Biochemist: The target is a peroxiredoxin from Hyphomicrobium: MTQKLIIILANTDPCDGEAIGAPIVQAMVAATMSFHVEVICTGTSTKLLKSGVADKIRLKSADTRSIHDFIKEAHAAGVRFYYCSQGLDLGGLHKCDLIPECKGVVGAAHLIEAIMSPDSKVLTY

The starting binder is an antibody Fv: VH: QVHLVQSGAEVKKPGASVKVSCKASGYTYTVNVMHWVRQAPGQRLEWMGWIFDNIGMIRYSQKFQDRVTITRDTSASTAYMELSSLRSEDTAVYYCALLIFYFLLNPTEIWGQGTMVTVSS VL: DIVMTQSPDSLAVSLGERATINCKSSQNLLFPKLKLNGLAWYQQKPGQPPKLLFYWASNRYSGVPDRFSGSGSGTDFTLTISSLQAEDVAVYYCHQHRGKKSTFGGGTKVEIK

Where does it sit?

Structural biologist: Across a largely hydrophobic target helix bearing V25, V29 and M33, and the following loop at S34 and F35. It also reaches the helix around E73 and strand residues L5, K121 and L123. Every structure here is predicted, and every binding verdict is computed from those structures rather than measured.

Antibody residues carry HC or LC for heavy or light chain, numbered sequentially along each; unprefixed residues are the target's. Each mutant is built on, and compared with, the best design so far.

Biochemist: HC T30 touches A22 and hydrogen-bonds to Q26 through its backbone; LC G99 grazes M33 and S34. Should I prioritize HC T30V with LC G99V?

Structural biologist: No particular reason; predicted binding is about unchanged, so neither is kept. HC V30 retains both contacts, plausibly because neither needs threonine's hydroxyl.

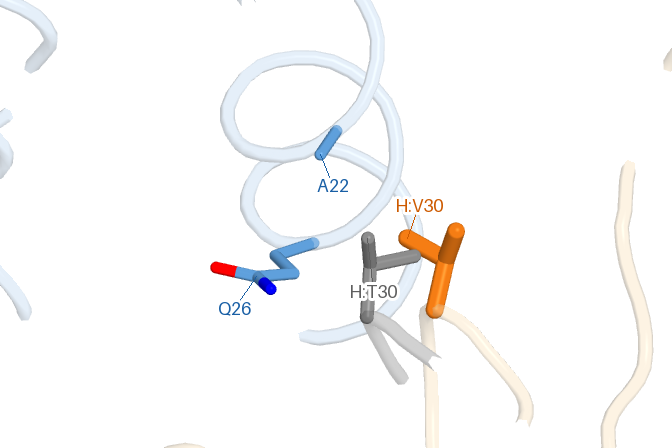
HC T30V near A22 and Q26, with the old side chain gray, the new one orange and target residues blue. Throughout, dashed lines are the polar contacts of just the one model drawn; only those that persist from model to model count as bonds in the text.

Biochemist: HC V31 rests on V25, Q26 and V29, and HC M57 on T2, F35 and K121. Tell me whether HC V31R with HC M57D affects binding.

Structural biologist: It seems to: predicted binding weakens greatly, and no reliable pose emerges. Charges probably suit these largely nonpolar contacts poorly, though either substitution could be responsible.

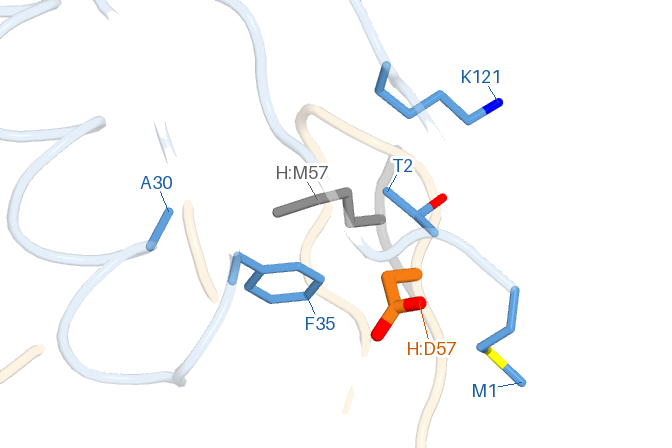
HC M57D near T2, F35 and K121.

Biochemist: HC F52 covers V29, A30 and M33, while HC G56 brushes K121. What's HC F52N with HC G56R likely to do to binding?

Structural biologist: Likely diminish it sharply; the prediction cannot place the antibody confidently. Lost aromatic packing or crowding where glycine was could explain it.

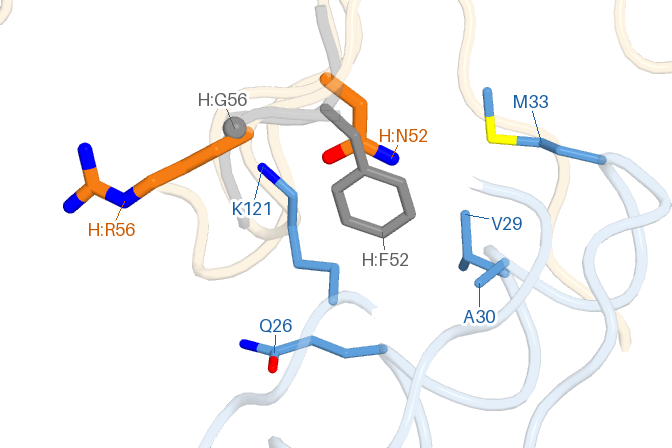
HC F52N and HC G56R near V29, M33 and K121.

Biochemist: Give a verdict on HC F52L, at that same patch, with LC G99D beside M33 and S34: tighter, looser, or the same?

Structural biologist: Looser, as modelled. HC L52 only skims V29 and A30, and LC D99 finds no lasting contact. Leucine may cover the helix less well than the ring, but the aspartate could also contribute.

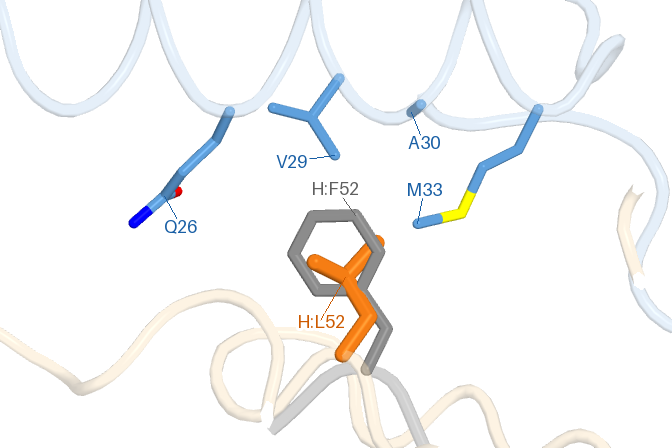
HC F52L near V29, A30 and M33.

Biochemist: HC F101 just reaches V29 and T32. Should I prioritize HC F101I?

Structural biologist: No particular reason; computed binding hardly moves. Isoleucine makes no stable contact, suggesting that this peripheral side chain contributes little.

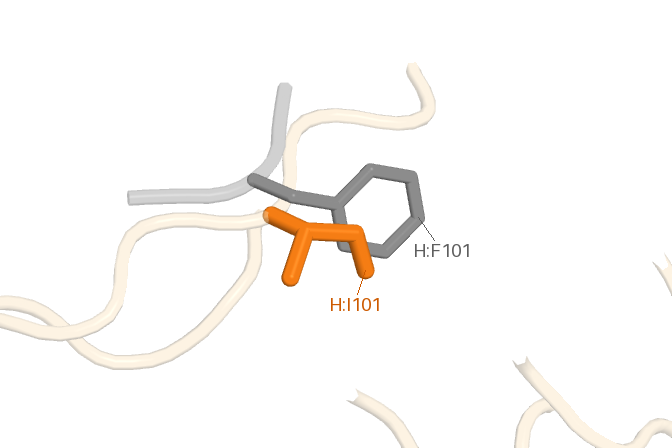
HC F101I, with no target residue close enough to draw.

Biochemist: HC N54 grazes Q26 and L123. LC K100 hydrogen-bonds to Q3 and the M33 and S34 backbones, and lies against F35. Does HC N54L with LC K100V affect binding?

Structural biologist: It seems to: expected binding is far weaker, with no dependable pose. A short, branched valine cannot supply lysine's side-chain hydrogen bonds, which may matter, though its effect isn't isolated.

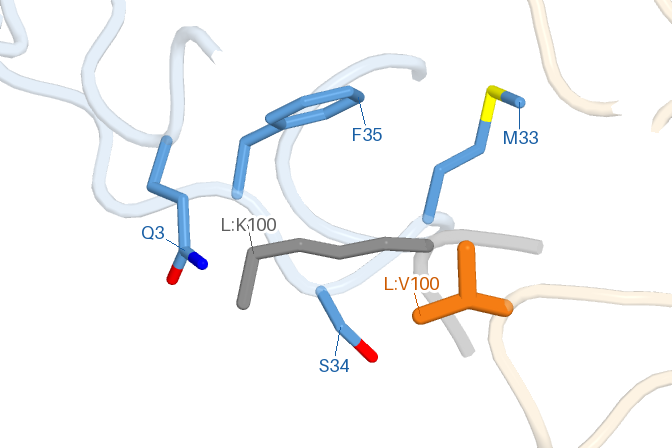
LC K100V near Q3, S34 and F35.

Biochemist: HC I100 touches V29, and LC F31 touches T32. What's HC I100T with LC F31Y likely to do?

Structural biologist: Likely nothing, by the prediction, so the starting design stays. Both contacts persist, and LC Y31 hydrogen-bonds to the T32 backbone. Losses elsewhere, including the backbone bond between LC K100 and M33, may offset that.

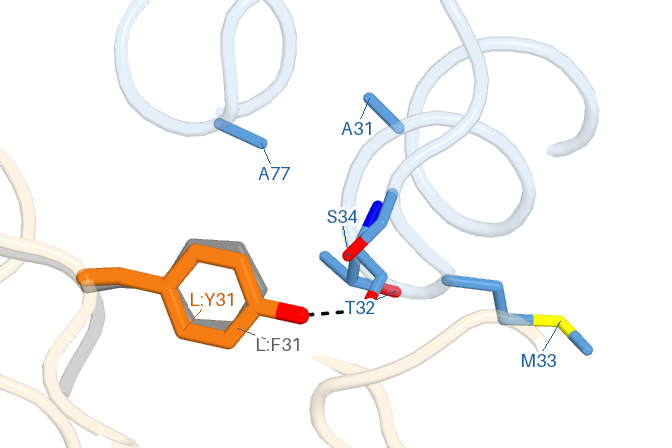
LC F31Y near T32 and M33.

Biochemist: LC L39 has no lasting target contact, while LC K100 engages Q3 and M33 through F35. Your verdict on LC L39V with LC K100Q?

Structural biologist: Tighter in the prediction, and both carry forward. LC Q100 still hydrogen-bonds to Q3 and the S34 backbone and lies against F35. The site apparently needs no positive charge there, but the contacts don't explain the gain.

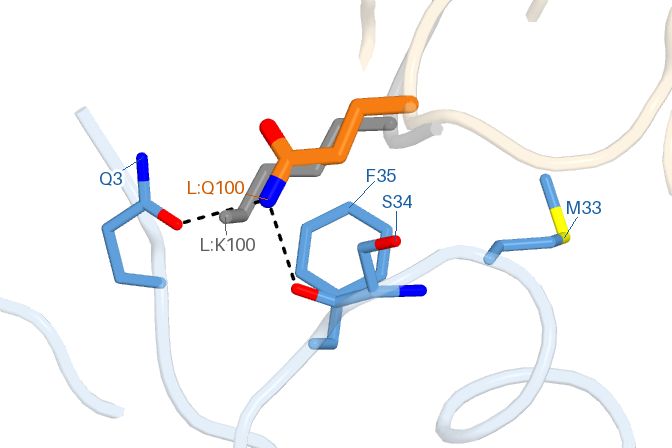
LC K100Q near Q3, S34 and F35.

Biochemist: HC N54 skims Q26 and L123; HC Y102 sits on V25 and V29. Should I prioritize HC N54Q with HC Y102F?

Structural biologist: Yes; predicted binding rises, making this the best design so far. HC Q54 settles against Q26, probably through its extra length, and HC F102 retains both valines, which offer a hydroxyl no side-chain partner. Either could supply the gain.

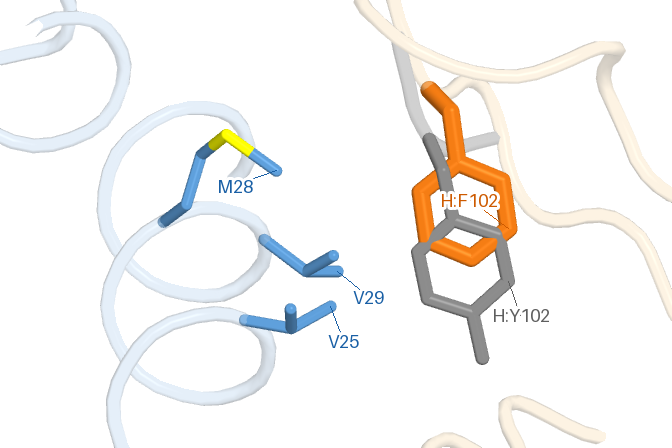
HC Y102F near V25, M28 and V29.

Biochemist: LC K33 now touches A76, and LC G99 brushes M33 and S34. Tell me whether LC K33I with LC G99V affects binding.

Structural biologist: It seems to: modelled binding weakens greatly. The antibody shifts, LC I33 meets D69, K72 and E73, and HC T30 loses its hold. LC G99V was tolerated in an earlier pairing, so suspicion falls on LC K33I or the combination.

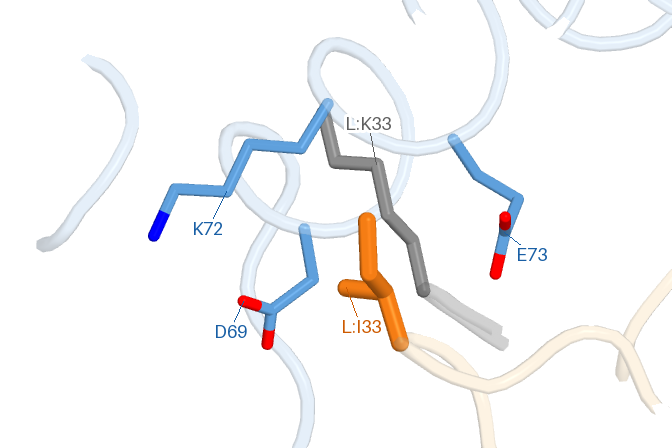
LC K33I near D69, K72 and E73, with the old binder overlaid on the new pose.

Biochemist: HC F52 covers V29, A30 and M33, and HC Q54 meets Q26. What's HC F52N with HC Q54L likely to do?

Structural biologist: Likely diminish binding, as computed. In a shifted pose, HC N52 hydrogen-bonds to Q26, and HC L54 touches Q26, L123 and Y125. These apparently don't replace the ring's hydrophobic coverage.

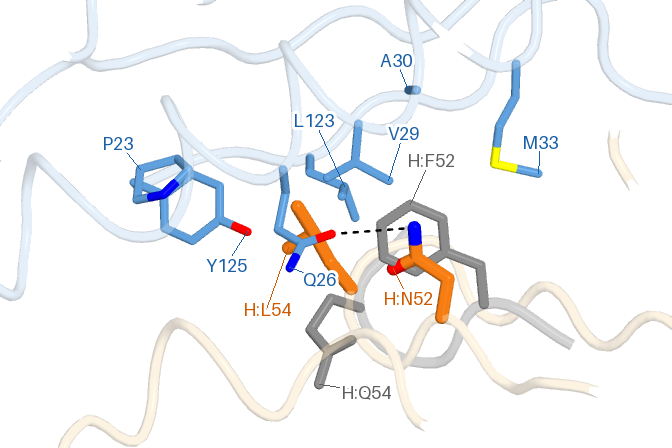
HC F52N and HC Q54L near Q26, V29, L123 and Y125.

Biochemist: HC F103 lies against M28, T32, E73 and A77. Is HC F103S tighter, looser, or the same?

Structural biologist: Tighter by prediction, and it is kept. Serine hydrogen-bonds to E73, while HC L104 gains contact with D69 and HC L105 with F70. A small polar residue probably suits the acid and lets its neighbors settle closer.

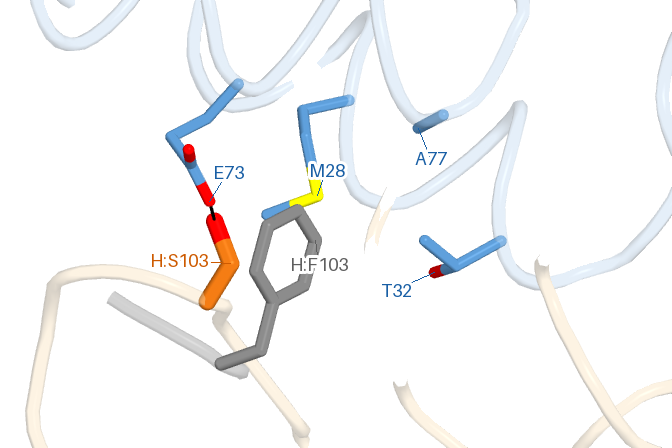
HC F103S near M28, T32, E73 and A77.

Biochemist: HC L104 touches D69, F70 and E73, with a backbone bond to R65; LC Q100 bonds to the M33 and S34 backbones. Should I prioritize HC L104I with LC Q100K?

Structural biologist: No; expected binding falls. HC I104 moves to M28 and T32, HC S103 loses its E73 bond, and LC K100 merely touches S34. Isoleucine's branching may reshape the loop, or restoring lysine may undo an earlier gain.

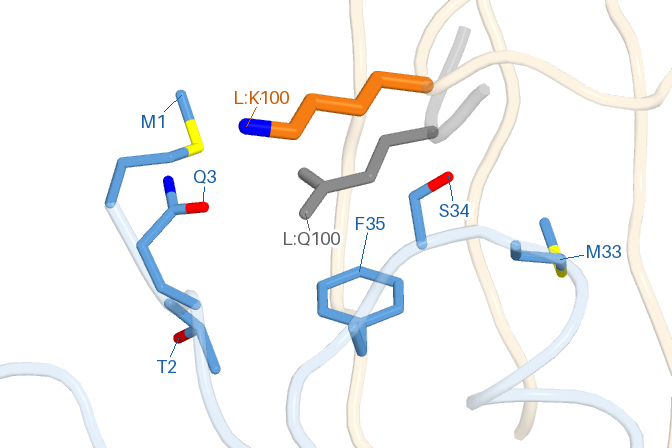
LC Q100K near M33, S34 and F35.

Biochemist: HC W50 covers M33 and F35, and HC L104 still meets D69, F70 and E73. Does HC W50E with HC L104E affect binding?

Structural biologist: It doesn't appear to in the prediction, and neither is kept. Both glutamates scarcely reach the target, and the pose shifts, bringing HC F52 onto F35 and HC D53 into a bond with Q26. That may compensate, but the contacts don't fully explain the tolerance.

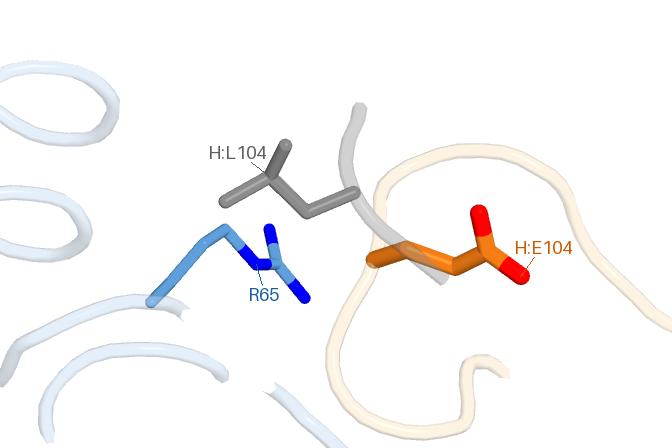
HC L104E near R65, with the old binder overlaid on the new pose.

Biochemist: Beside that same HC L104, HC L105 touches F70. What's HC L104H with HC L105W likely to do?

Structural biologist: Likely enhance binding, as modelled; both carry forward. HC H104 hydrogen-bonds to E73 through backbone and side chain, while HC W105 spans V25, M28, R65, F70 and E73. Polar pairing and a broad ring bridging both helices could each help.

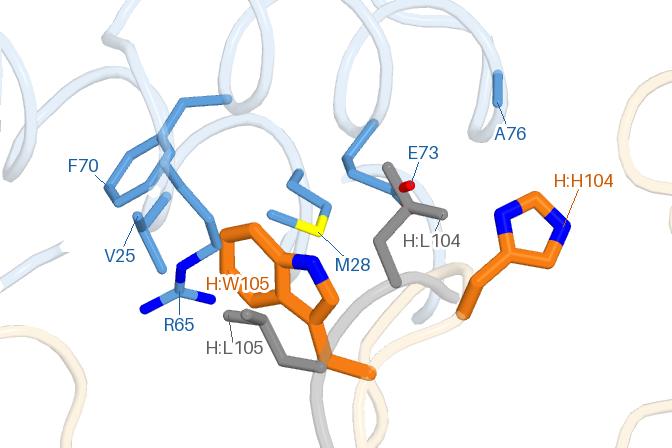
HC L104H and HC L105W near V25, M28, F70 and E73, with the old binder overlaid on the new pose.

Biochemist: HC M57 touches F35 and K121, and LC K33 now hydrogen-bonds to H75. Your verdict on HC M57V with LC K33E?

Structural biologist: About the same computed binding, so neither is adopted. HC V57 retains F35, and LC E33 meets G78. New bonds from HC R59 to T2 and LC L34 to A76 may balance the losses.

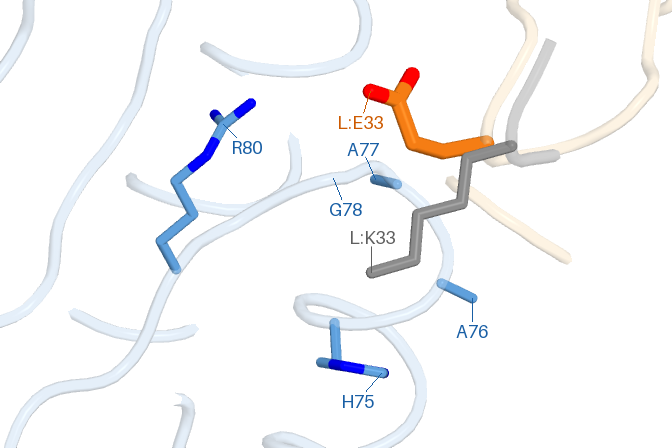
LC K33E near H75, A76 and G78.

Biochemist: HC F52 covers Q26, V29, A30 and M33; HC I55 touches L5 and L123. Should I prioritize HC F52M with HC I55L?

Structural biologist: No; predicted binding falls. HC M52 retains only A30 and M33, whereas HC L55 keeps its partners and adds Q26. The missing ring is again the likelier cause.

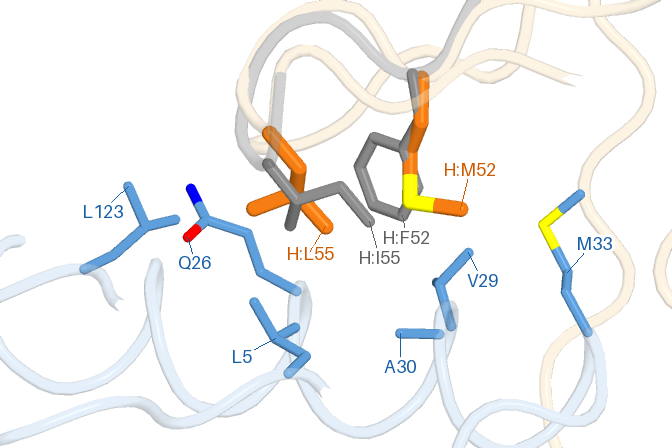
HC F52M and HC I55L near L5, Q26, A30, M33 and L123.

Biochemist: Which design is best overall?

Structural biologist: The one combining HC N54Q, HC Y102F, HC F103S, HC L104H, HC L105W, LC L39V and LC K100Q: VH: QVHLVQSGAEVKKPGASVKVSCKASGYTYTVNVMHWVRQAPGQRLEWMGWIFDQIGMIRYSQKFQDRVTITRDTSASTAYMELSSLRSEDTAVYYCALLIFFSHWNPTEIWGQGTMVTVSS VL: DIVMTQSPDSLAVSLGERATINCKSSQNLLFPKLKLNGVAWYQQKPGQPPKLLFYWASNRYSGVPDRFSGSGSGTDFTLTISSLQAEDVAVYYCHQHRGQKSTFGGGTKVEIK

It is predicted to bind far better than the start, with a confidently modelled interface.

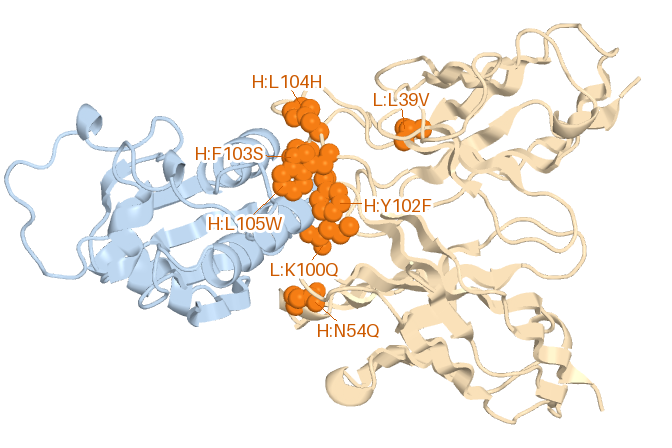
The final complex, with the target pale blue, the binder pale orange and side chains that differ from the start as orange spheres.

Biochemist: What does this target want from a binder?

Structural biologist: The predictions favor hydrophobic cover from V25 to M33, supplied by HC V31 and the rings of HC F52 and HC F102, with HC W105 bridging to F70. At the polar edges they favor hydrogen-bonding groups: small HC S103 and HC H104 at E73, and LC Q100 at the S34 backbone. HC Q54 supplies the reach to Q26.

They disfavor replacing HC F52, putting leucine at HC position 54, charging HC positions 31 and 57 together, and placing branched hydrophobics at LC positions 33 or 100. All those warnings come from paired substitutions, so individual blame remains an inference.